GrpE is the bacterial nucleotide exchange factor for the chaperone DnaK. The site was a largely nonpolar helical surface, edged with charged side chains.

Target sequence: MENDSTQTEEKDIAQQDDQTQNQEQENTLEQEDYQKKYQELQENYVRVHADFENTKKRLERDKYQALEYAYEKIARDLLPILDTLEKALESAKDAQSSEAIAQGLELTIENLHKVLAKHGIEAIKCDEKFDPNIHDAIMQVPSDQKEDGDIVQVLQKGYKYKERVLRPAMVSIAKN

Starting minibinder, 71 residues: MSERERIRKAFLEAQEAFNRIVEEYEDDESEPAKDLRILGLIMRGNFLMAEGDEEGAEEAFEEVEERLRRR

Predicted structure:
């Protein structure tokens, strides 16, 4: 407690000492009480703000997960359409029957792939080596040009969203 | 049915299936849904060009440009 300038001579000091000692004890107890309440308020303030920040982070994560799910669902719905178009293009090229239709199919497939790529969806590469994490070997065929276990033909394209496989590529592999 | 007609039918069926997906997301204002609607117009334009309907194709592509301008 801050000492007051009211202290006086020893007789009066003895009586004022008793009152001053009582006031110092009360003021000290009040100061300790306020200090404890201040510490509790600080601790509560920190906890409330930590709880708020954790809630905010969780809500932001949930939002991004929902957006990612929507992208994935749309991409999965488009894959059968891509398959139909690509089979039609293959038939048009094999038949050599209509250049205009083949061109229209080719442009449509190209535009579909560009939009998918814009949203992080890409065709799975099927260069040479089989990878069971991204390819599905559904048929074995003899091949003069490929080593045993290498990819011979892509039977259905696979797609990935960033690093996550949406659908593996269905391939044939060489068995010599 | 001729091989050309089989191929044309496959193209048309793919377009119709795609349009049903576009309708599913008709009220969705997300960027993928907006791109889906634009892609549907591009597919229609490409099909109409393949049919020789240049006027219809131009109409579809003009709508694509208009929607891109609004974004």
């Amino acid at each position: 407690m801050e000492n007051d300038s009211t202290q006086t001579e020893e007789k009066d000091i003895a009586q004022q000492d008793d009152q001053t000692q009582n006031q110092e004890q009360e003021n000290t107890l009040e100061q300790e009480d306020y200090q404890k309440k201040y510490q509790e308020l600080q601790e509560n303030y920190v906890r409330v703000h930590a709880d708020f920040e954790n809630t905010k982070k969780r809500l932001e994560r949930d939002k991004y997960q929902a957006l990612e799910y929507a992208y994935e669902k749309i991409a999965r719905d488009l894959l059968p359409i891509l398959d139909t178009l690509e089979k039609a293009l293959e038939s048009a090229k094999d038949a050599q029957s209509s250049e205009a239709i083949a061109q229209g199919l080719e442009l449509t497939i190209e535009n579909l792939h560009k939009v998918l790529a814009k949203h992080g969806i890409e065709a799975i590469k099927c260069d040479e080596k089989f990878d069971p994490n991204i390819h599905d070997a559904i048929m074995q065929v003899p091949s003069d040009q490929k080593e045993d276990g290498d990819i011979v033909q892509v039977l259905q394209k696979g797609y990935k969203y960033k690093e996550r496989v949406l659908r593996p590529a269905m391939v044939s592999i060489a068995k010599n | 049915m001729s091989e050309r007609e089989r191929i044309r039918k496959a193209f048309l069926e793919a377009q119709e299936a795609f349009n049903r997906i576009v309708e599913e997301y008709e009220d969705d204002e997300s960027e993928p849904a907006k791109d889906l609607r634009i892609l549907g117009l591009i597919m229609r334009g490409n099909f109409l060009m393949a049919e020789g309907d240049e006027e219809g194709a131009e109409e579809a592509f003009e709508e694509v440009e208009e929607r891109l301008r609004r974004r």

The binder laid two helices across the site, which ran from about target Y71 to H119. Nothing was measured in the lab: all structures were modelled, and each effect was called from a computed assessment of the interface.

The sequence containing I21M and L39R was predicted to bind far more loosely than the starting design, the first incumbent. Binder I21 had rested on target D77 and I81, and L39 on N111, L112 and V115. No reliable pose emerged. A charge in that mostly nonpolar patch may have been costly, but the substitutions were not separated.

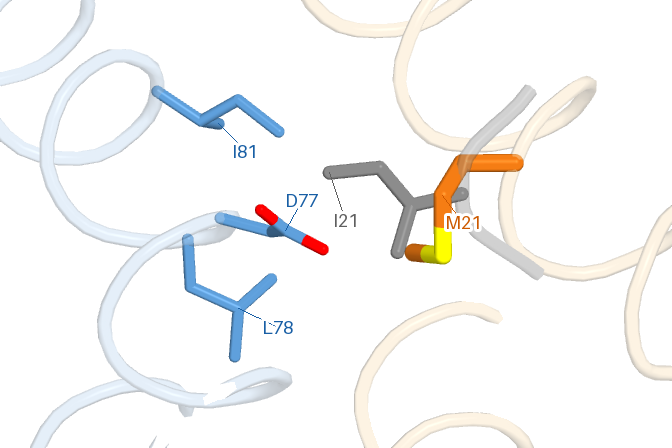
I21M overlaid on the earlier pose near target D77, L78 and I81, with the old side chain gray, the new orange and target residues blue. In every panel, a dashed line is a polar contact in that particular model; some don't hold up in repeat predictions, and the text doesn't count them.

The modelled interaction benefited from E3K and R4E, and this candidate became the incumbent. Binder position 3 only grazed the target before and after, while E4 reached target I101, which R4 had not steadily contacted. Neither substitution could be credited alone.

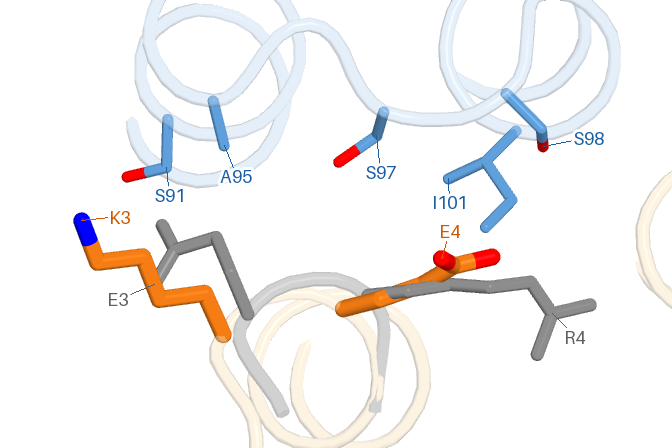
R4E and E3K near target A95, S98 and I101.

With S30F, the predicted association deteriorated sharply. This binder loop position went from brushing target L67 to lying against A70, while binder F18 lost target L112. The ring may have shifted the binder's seating.

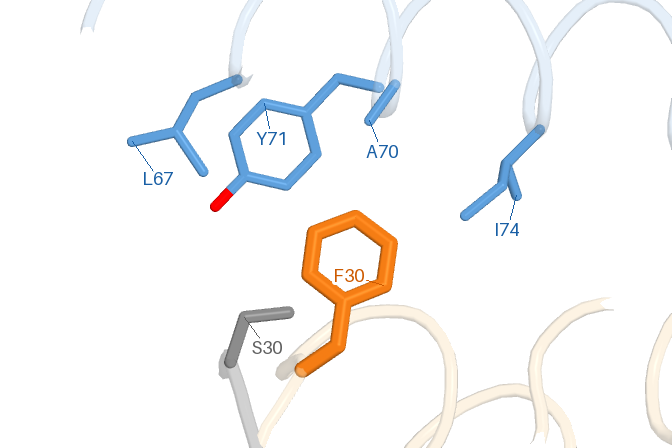
S30F near target L67 and A70.

L39K with A50R was evaluated, and the computed call was strongly unfavorable. The model could not place the binder with confidence. Binder L39 had covered target N111, L112 and V115, and A50 had met I101, so both substitutions brought charges to largely nonpolar contacts.

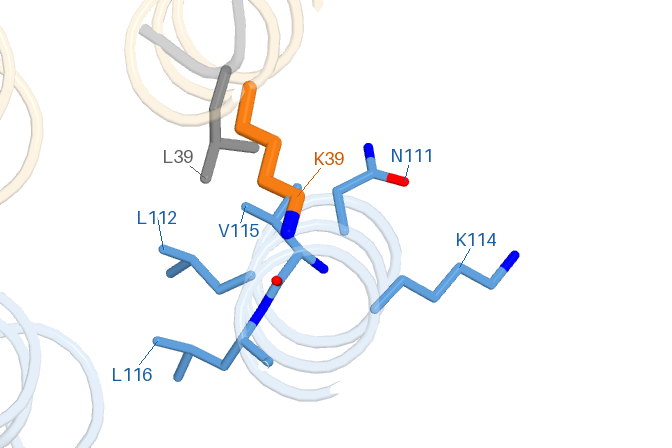
L39K overlaid on the earlier pose near target N111, L112 and V115.

The A14R and L39F candidate was expected to bind much more weakly than the incumbent, and its placement was uncertain. Binder A14 had sat against target L85, where arginine was probably too large and polar. Phenylalanine kept position 39 nonpolar but might have fitted poorly against target L112 and V115.

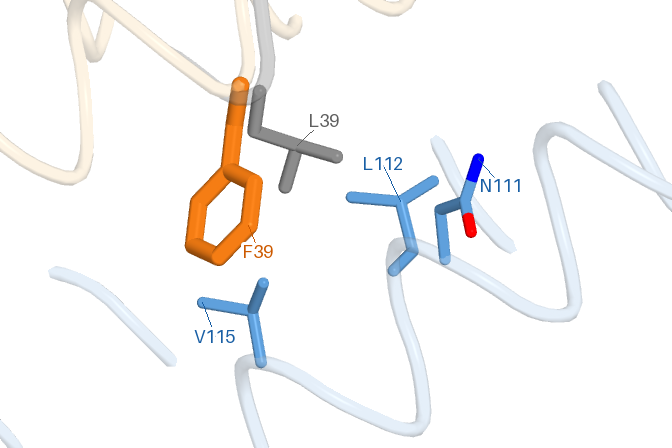
L39F overlaid on the earlier pose near target N111, L112 and V115.

The sequence containing E4F and A14L was predicted to bind far more loosely. No dependable complex replaced the old contacts of binder E4 with target I101 and binder A14 with target L85. Both enlargements of A14 had now accompanied large losses, suggesting limited room, though neither was tried alone.

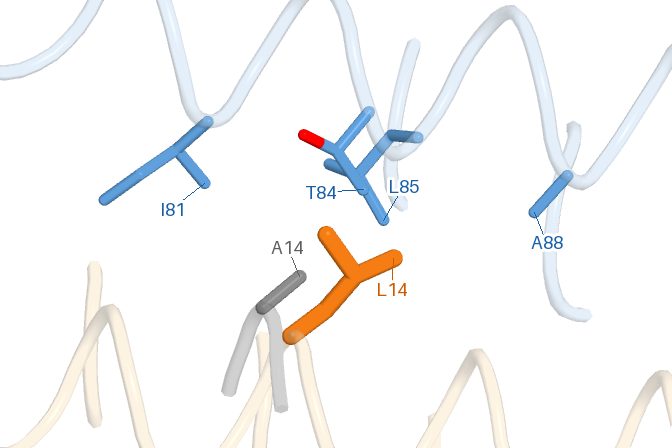
A14L near target T84, L85 and A88.

The modelled interaction suffered badly with R8Y and A10P, leaving the pose unresolved. Binder R8 had leaned on target I101, whereas A10 had only skimmed T84 and A88. Proline lacks a backbone amide hydrogen and may have disrupted the first helix, although tyrosine could also have contributed.

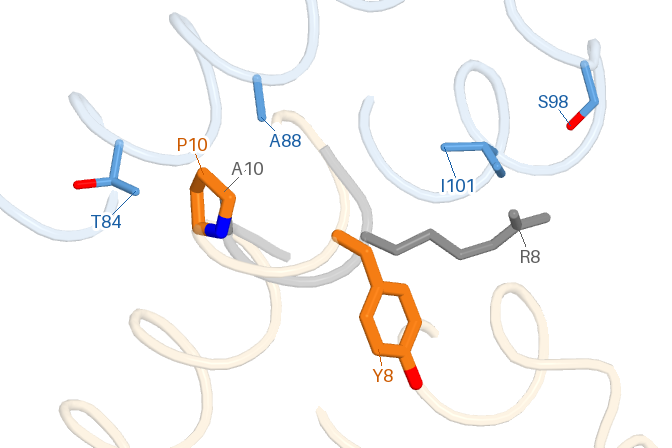
A10P and R8Y near target T84, A88 and I101.

With L39M and A50L, the predicted association deteriorated greatly. Binder M39 kept target L112 and V115 but exchanged N111 for L78, and L50 added A100 to I101. Binder D35 lost its salt bridge to target K118 and gained a hydrogen bond to Y71, while binder F11 left target G104. These scattered changes suggested a less favorable seating.

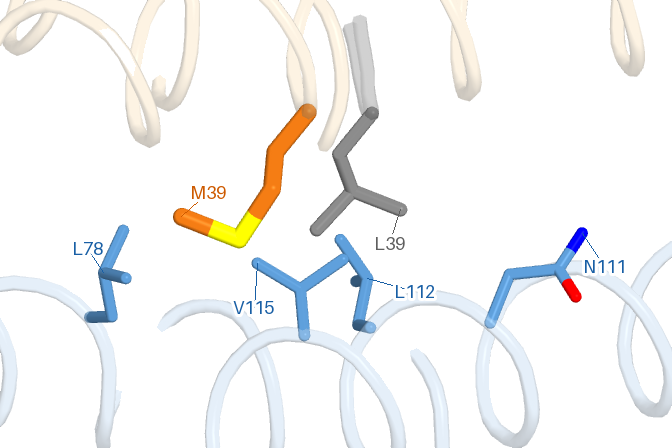
L39M near target L78, N111, L112 and V115.

Y25R received a favorable computed call and was carried forward. Arginine lay against target I74 as tyrosine had, and binder E24 lost its salt bridge to target K73. These contacts did not explain the gain.

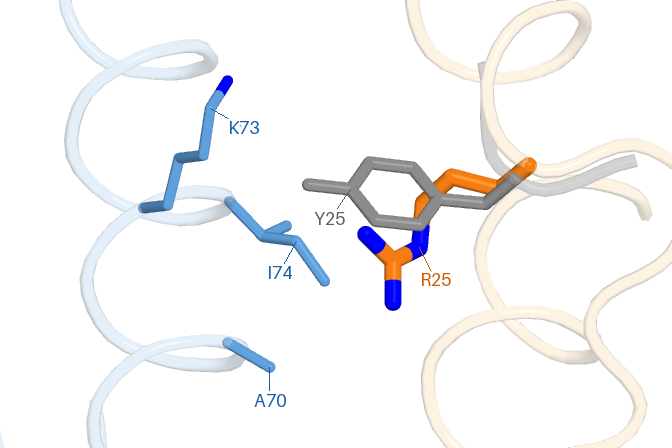
Y25R near target K73 and I74.

The P32F and A33M candidate was expected to bind more strongly, and became the incumbent. Binder P32 had touched target Y71 and H119; phenylalanine kept both and added I74, L116 and I121. M33 merely brushed target I74, where A33 had made no steady contact. Binder S30 gained target Y71, and binder L36 moved from I74 to L78. Fuller nonpolar packing at position 32 was a plausible cause, though not isolated.

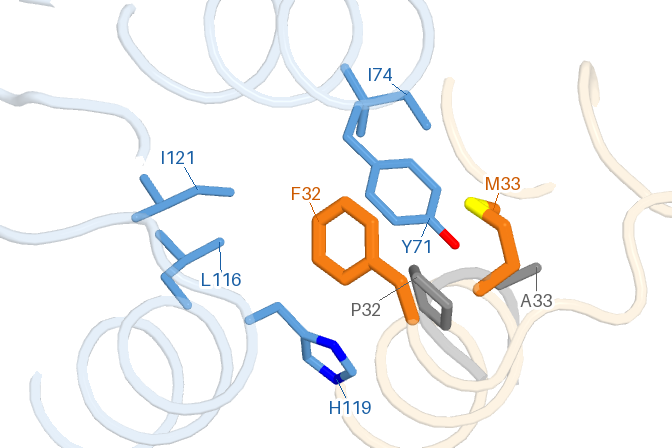
P32F and A33M near target Y71, I74, L116, H119 and I121.

The sequence containing R25K and M33V was predicted to bind about as tightly, so the incumbent stayed. In the incumbent, binder R25 formed a salt bridge with target D77 but also lay near the like charge of K73. Lysine kept only the I74 contact, and position 33 still grazed I74. Neither the bridge nor the methionine appeared essential.

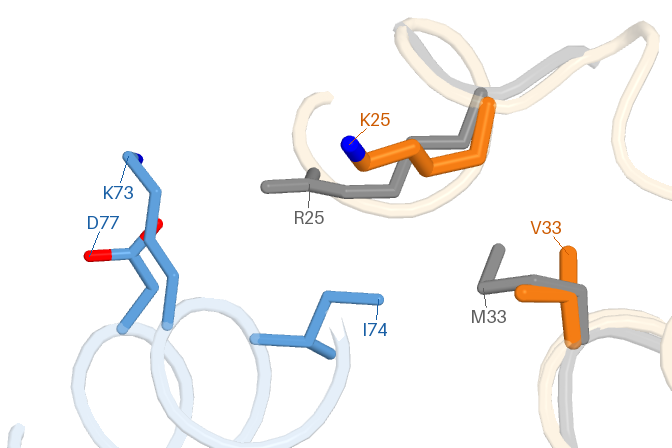
R25K and M33V near target K73, I74 and D77.

The modelled interaction was essentially unaffected by F32I, which was not retained. Isoleucine held target Y71, I74 and H119 but missed L116 and I121, while binder M33 settled onto I74. The ring's extra reach seemed dispensable.

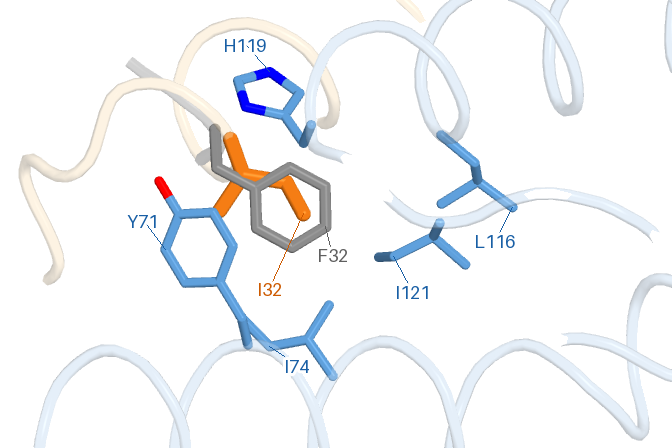
F32I near target Y71, I74, L116, H119 and I121.

With R8L and F11Y, the predicted association held, as did the incumbent. Binder L8 kept target I101. Y11 lost I101, preserved the packing on target L85, G104, L105 and T108, and hydrogen-bonded to T108 and the G104 backbone. The new bonds brought no net gain, perhaps because burying a hydroxyl costs its bonds to water.

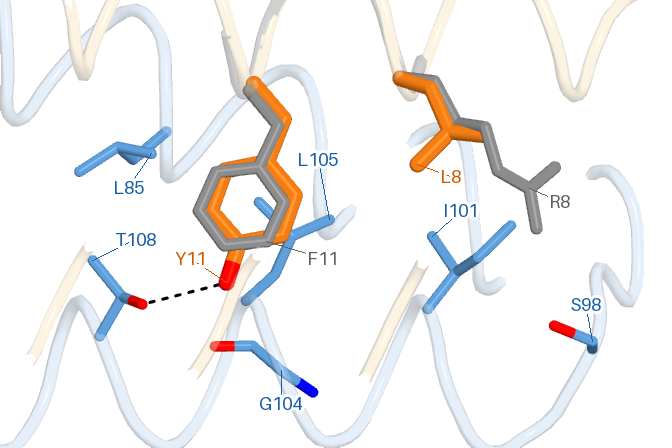
F11Y and R8L near target L85, I101, G104, L105 and T108.

E4R with F32L drew a neutral computed call and was not adopted. Binder E4 had hydrogen-bonded to target S98 in the incumbent, and arginine hardly reached it. L32 covered the same three target residues as isoleucine had, adding a backbone hydrogen bond to Y71. Again, an aliphatic side chain appeared sufficient there.

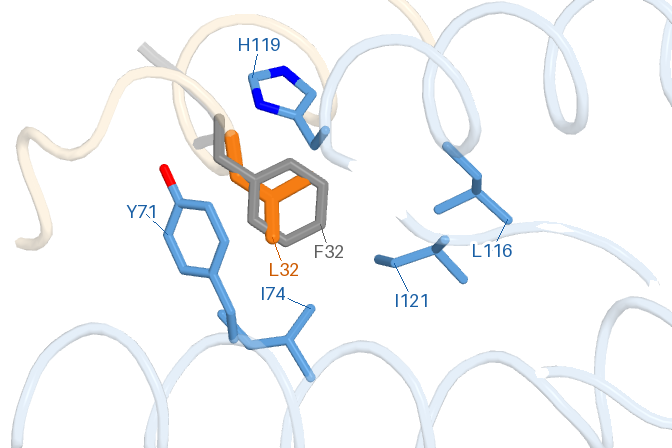
F32L near target Y71, I74 and H119.

The R25F candidate was expected to bind about as strongly as the incumbent, which remained. Phenylalanine kept target I74 while shedding both the D77 salt bridge and the possible repulsion from K73. All four residues tried at binder position 25 touched I74, so tyrosine's earlier disadvantage stayed unexplained.

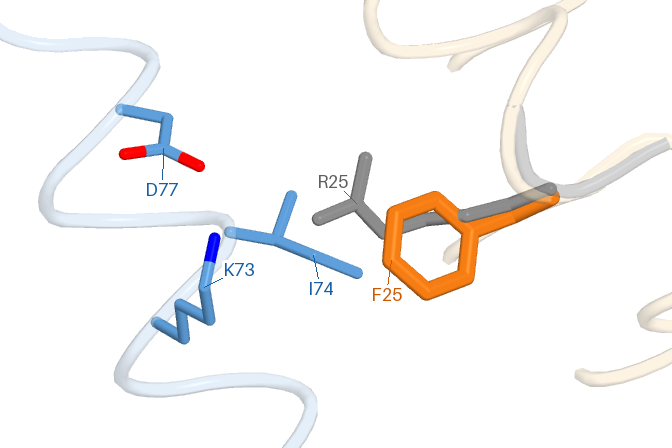
R25F near target K73, I74 and D77.

The sequence containing E4N was predicted to bind with roughly unchanged tightness and was set aside. The hydrogen bond moved from target S98 to S97, and binder R8 lost target I101. A negative charge at binder position 4 seemed unnecessary.

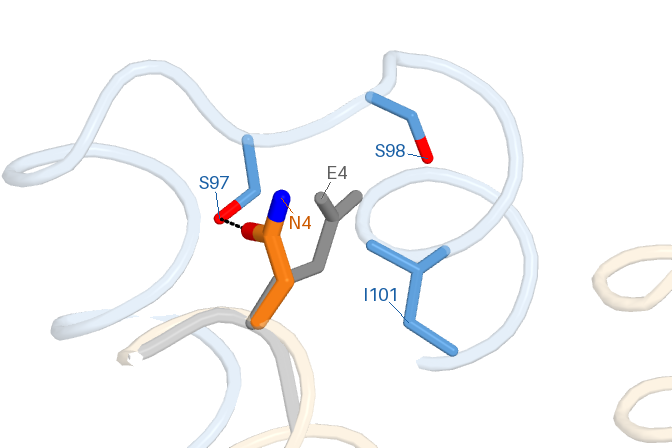
E4N near target S97 and S98.

The modelled interaction was little affected by I7A and F18L, and the incumbent stood. Binder A7 kept target S91 and A92 but traded I101 for A88. L18 only brushed target L78 and I81, where F18 had packed against both and L112. New contacts, including a salt bridge from binder K3 to target D94, may have offset the thinner packing.

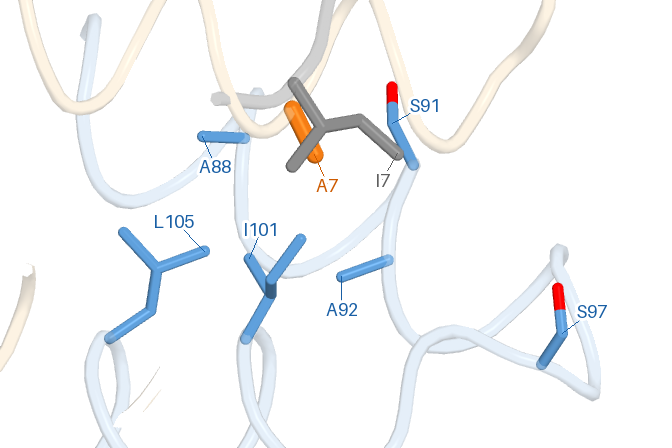
I7A near target A88, S91, A92 and I101.

With A50M, the predicted association held, and the substitution was not kept. Methionine rested on target I101 as alanine had; binder E4 gained I101 and binder F11 lost target G104. This tolerance of bulk hinted that position 39 drove the losses seen with A50R and A50L, although side chain charge or shape at position 50 could also have mattered.

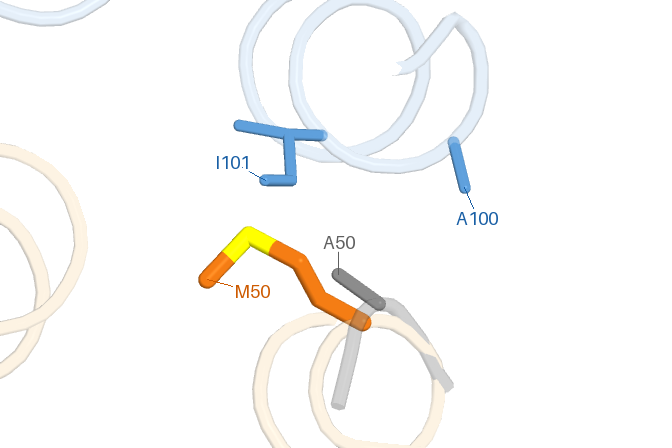
A50M near target A100 and I101.

The best design overall carried E3K, R4E, Y25R, P32F and A33M. It was predicted to bind far better than the start, with a confidently modelled interface.

Final sequence: MSKEERIRKAFLEAQEAFNRIVEEREDDESEFMKDLRILGLIMRGNFLMAEGDEEGAEEAFEEVEERLRRR

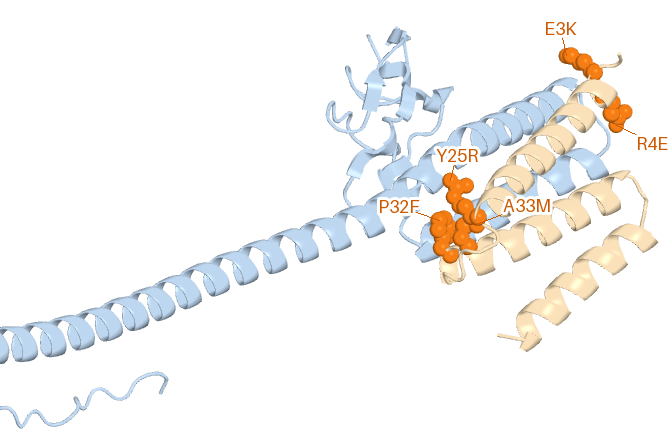
The final complex, with the target pale blue, the binder pale orange and side chains that differ from the start as orange spheres.

Overall, the predictions favored nonpolar coverage of the target's helices. Binder position 11 carried an aromatic ring against target L85, L105 and T108, and position 32 did well with phenylalanine, isoleucine or leucine against Y71, I74 and H119. Leucine at binder 39, facing target L112 and V115, and alanine at 14, facing L85, looked safest to preserve: every candidate that changed either fared much worse, though each carried a second substitution. Binder D35 paired with target K118 and H119, and binder N46 with T108, but neither was varied.

Binder positions 4, 7, 8, 18, 25, 33 and 50 accepted some alternatives, often tested only in pairs, and new hydrogen bonds did not guarantee a gain. The predictions argued against phenylalanine at binder loop position 30 and, less directly, against proline within the first helix, bulk at position 14 and charge at position 39.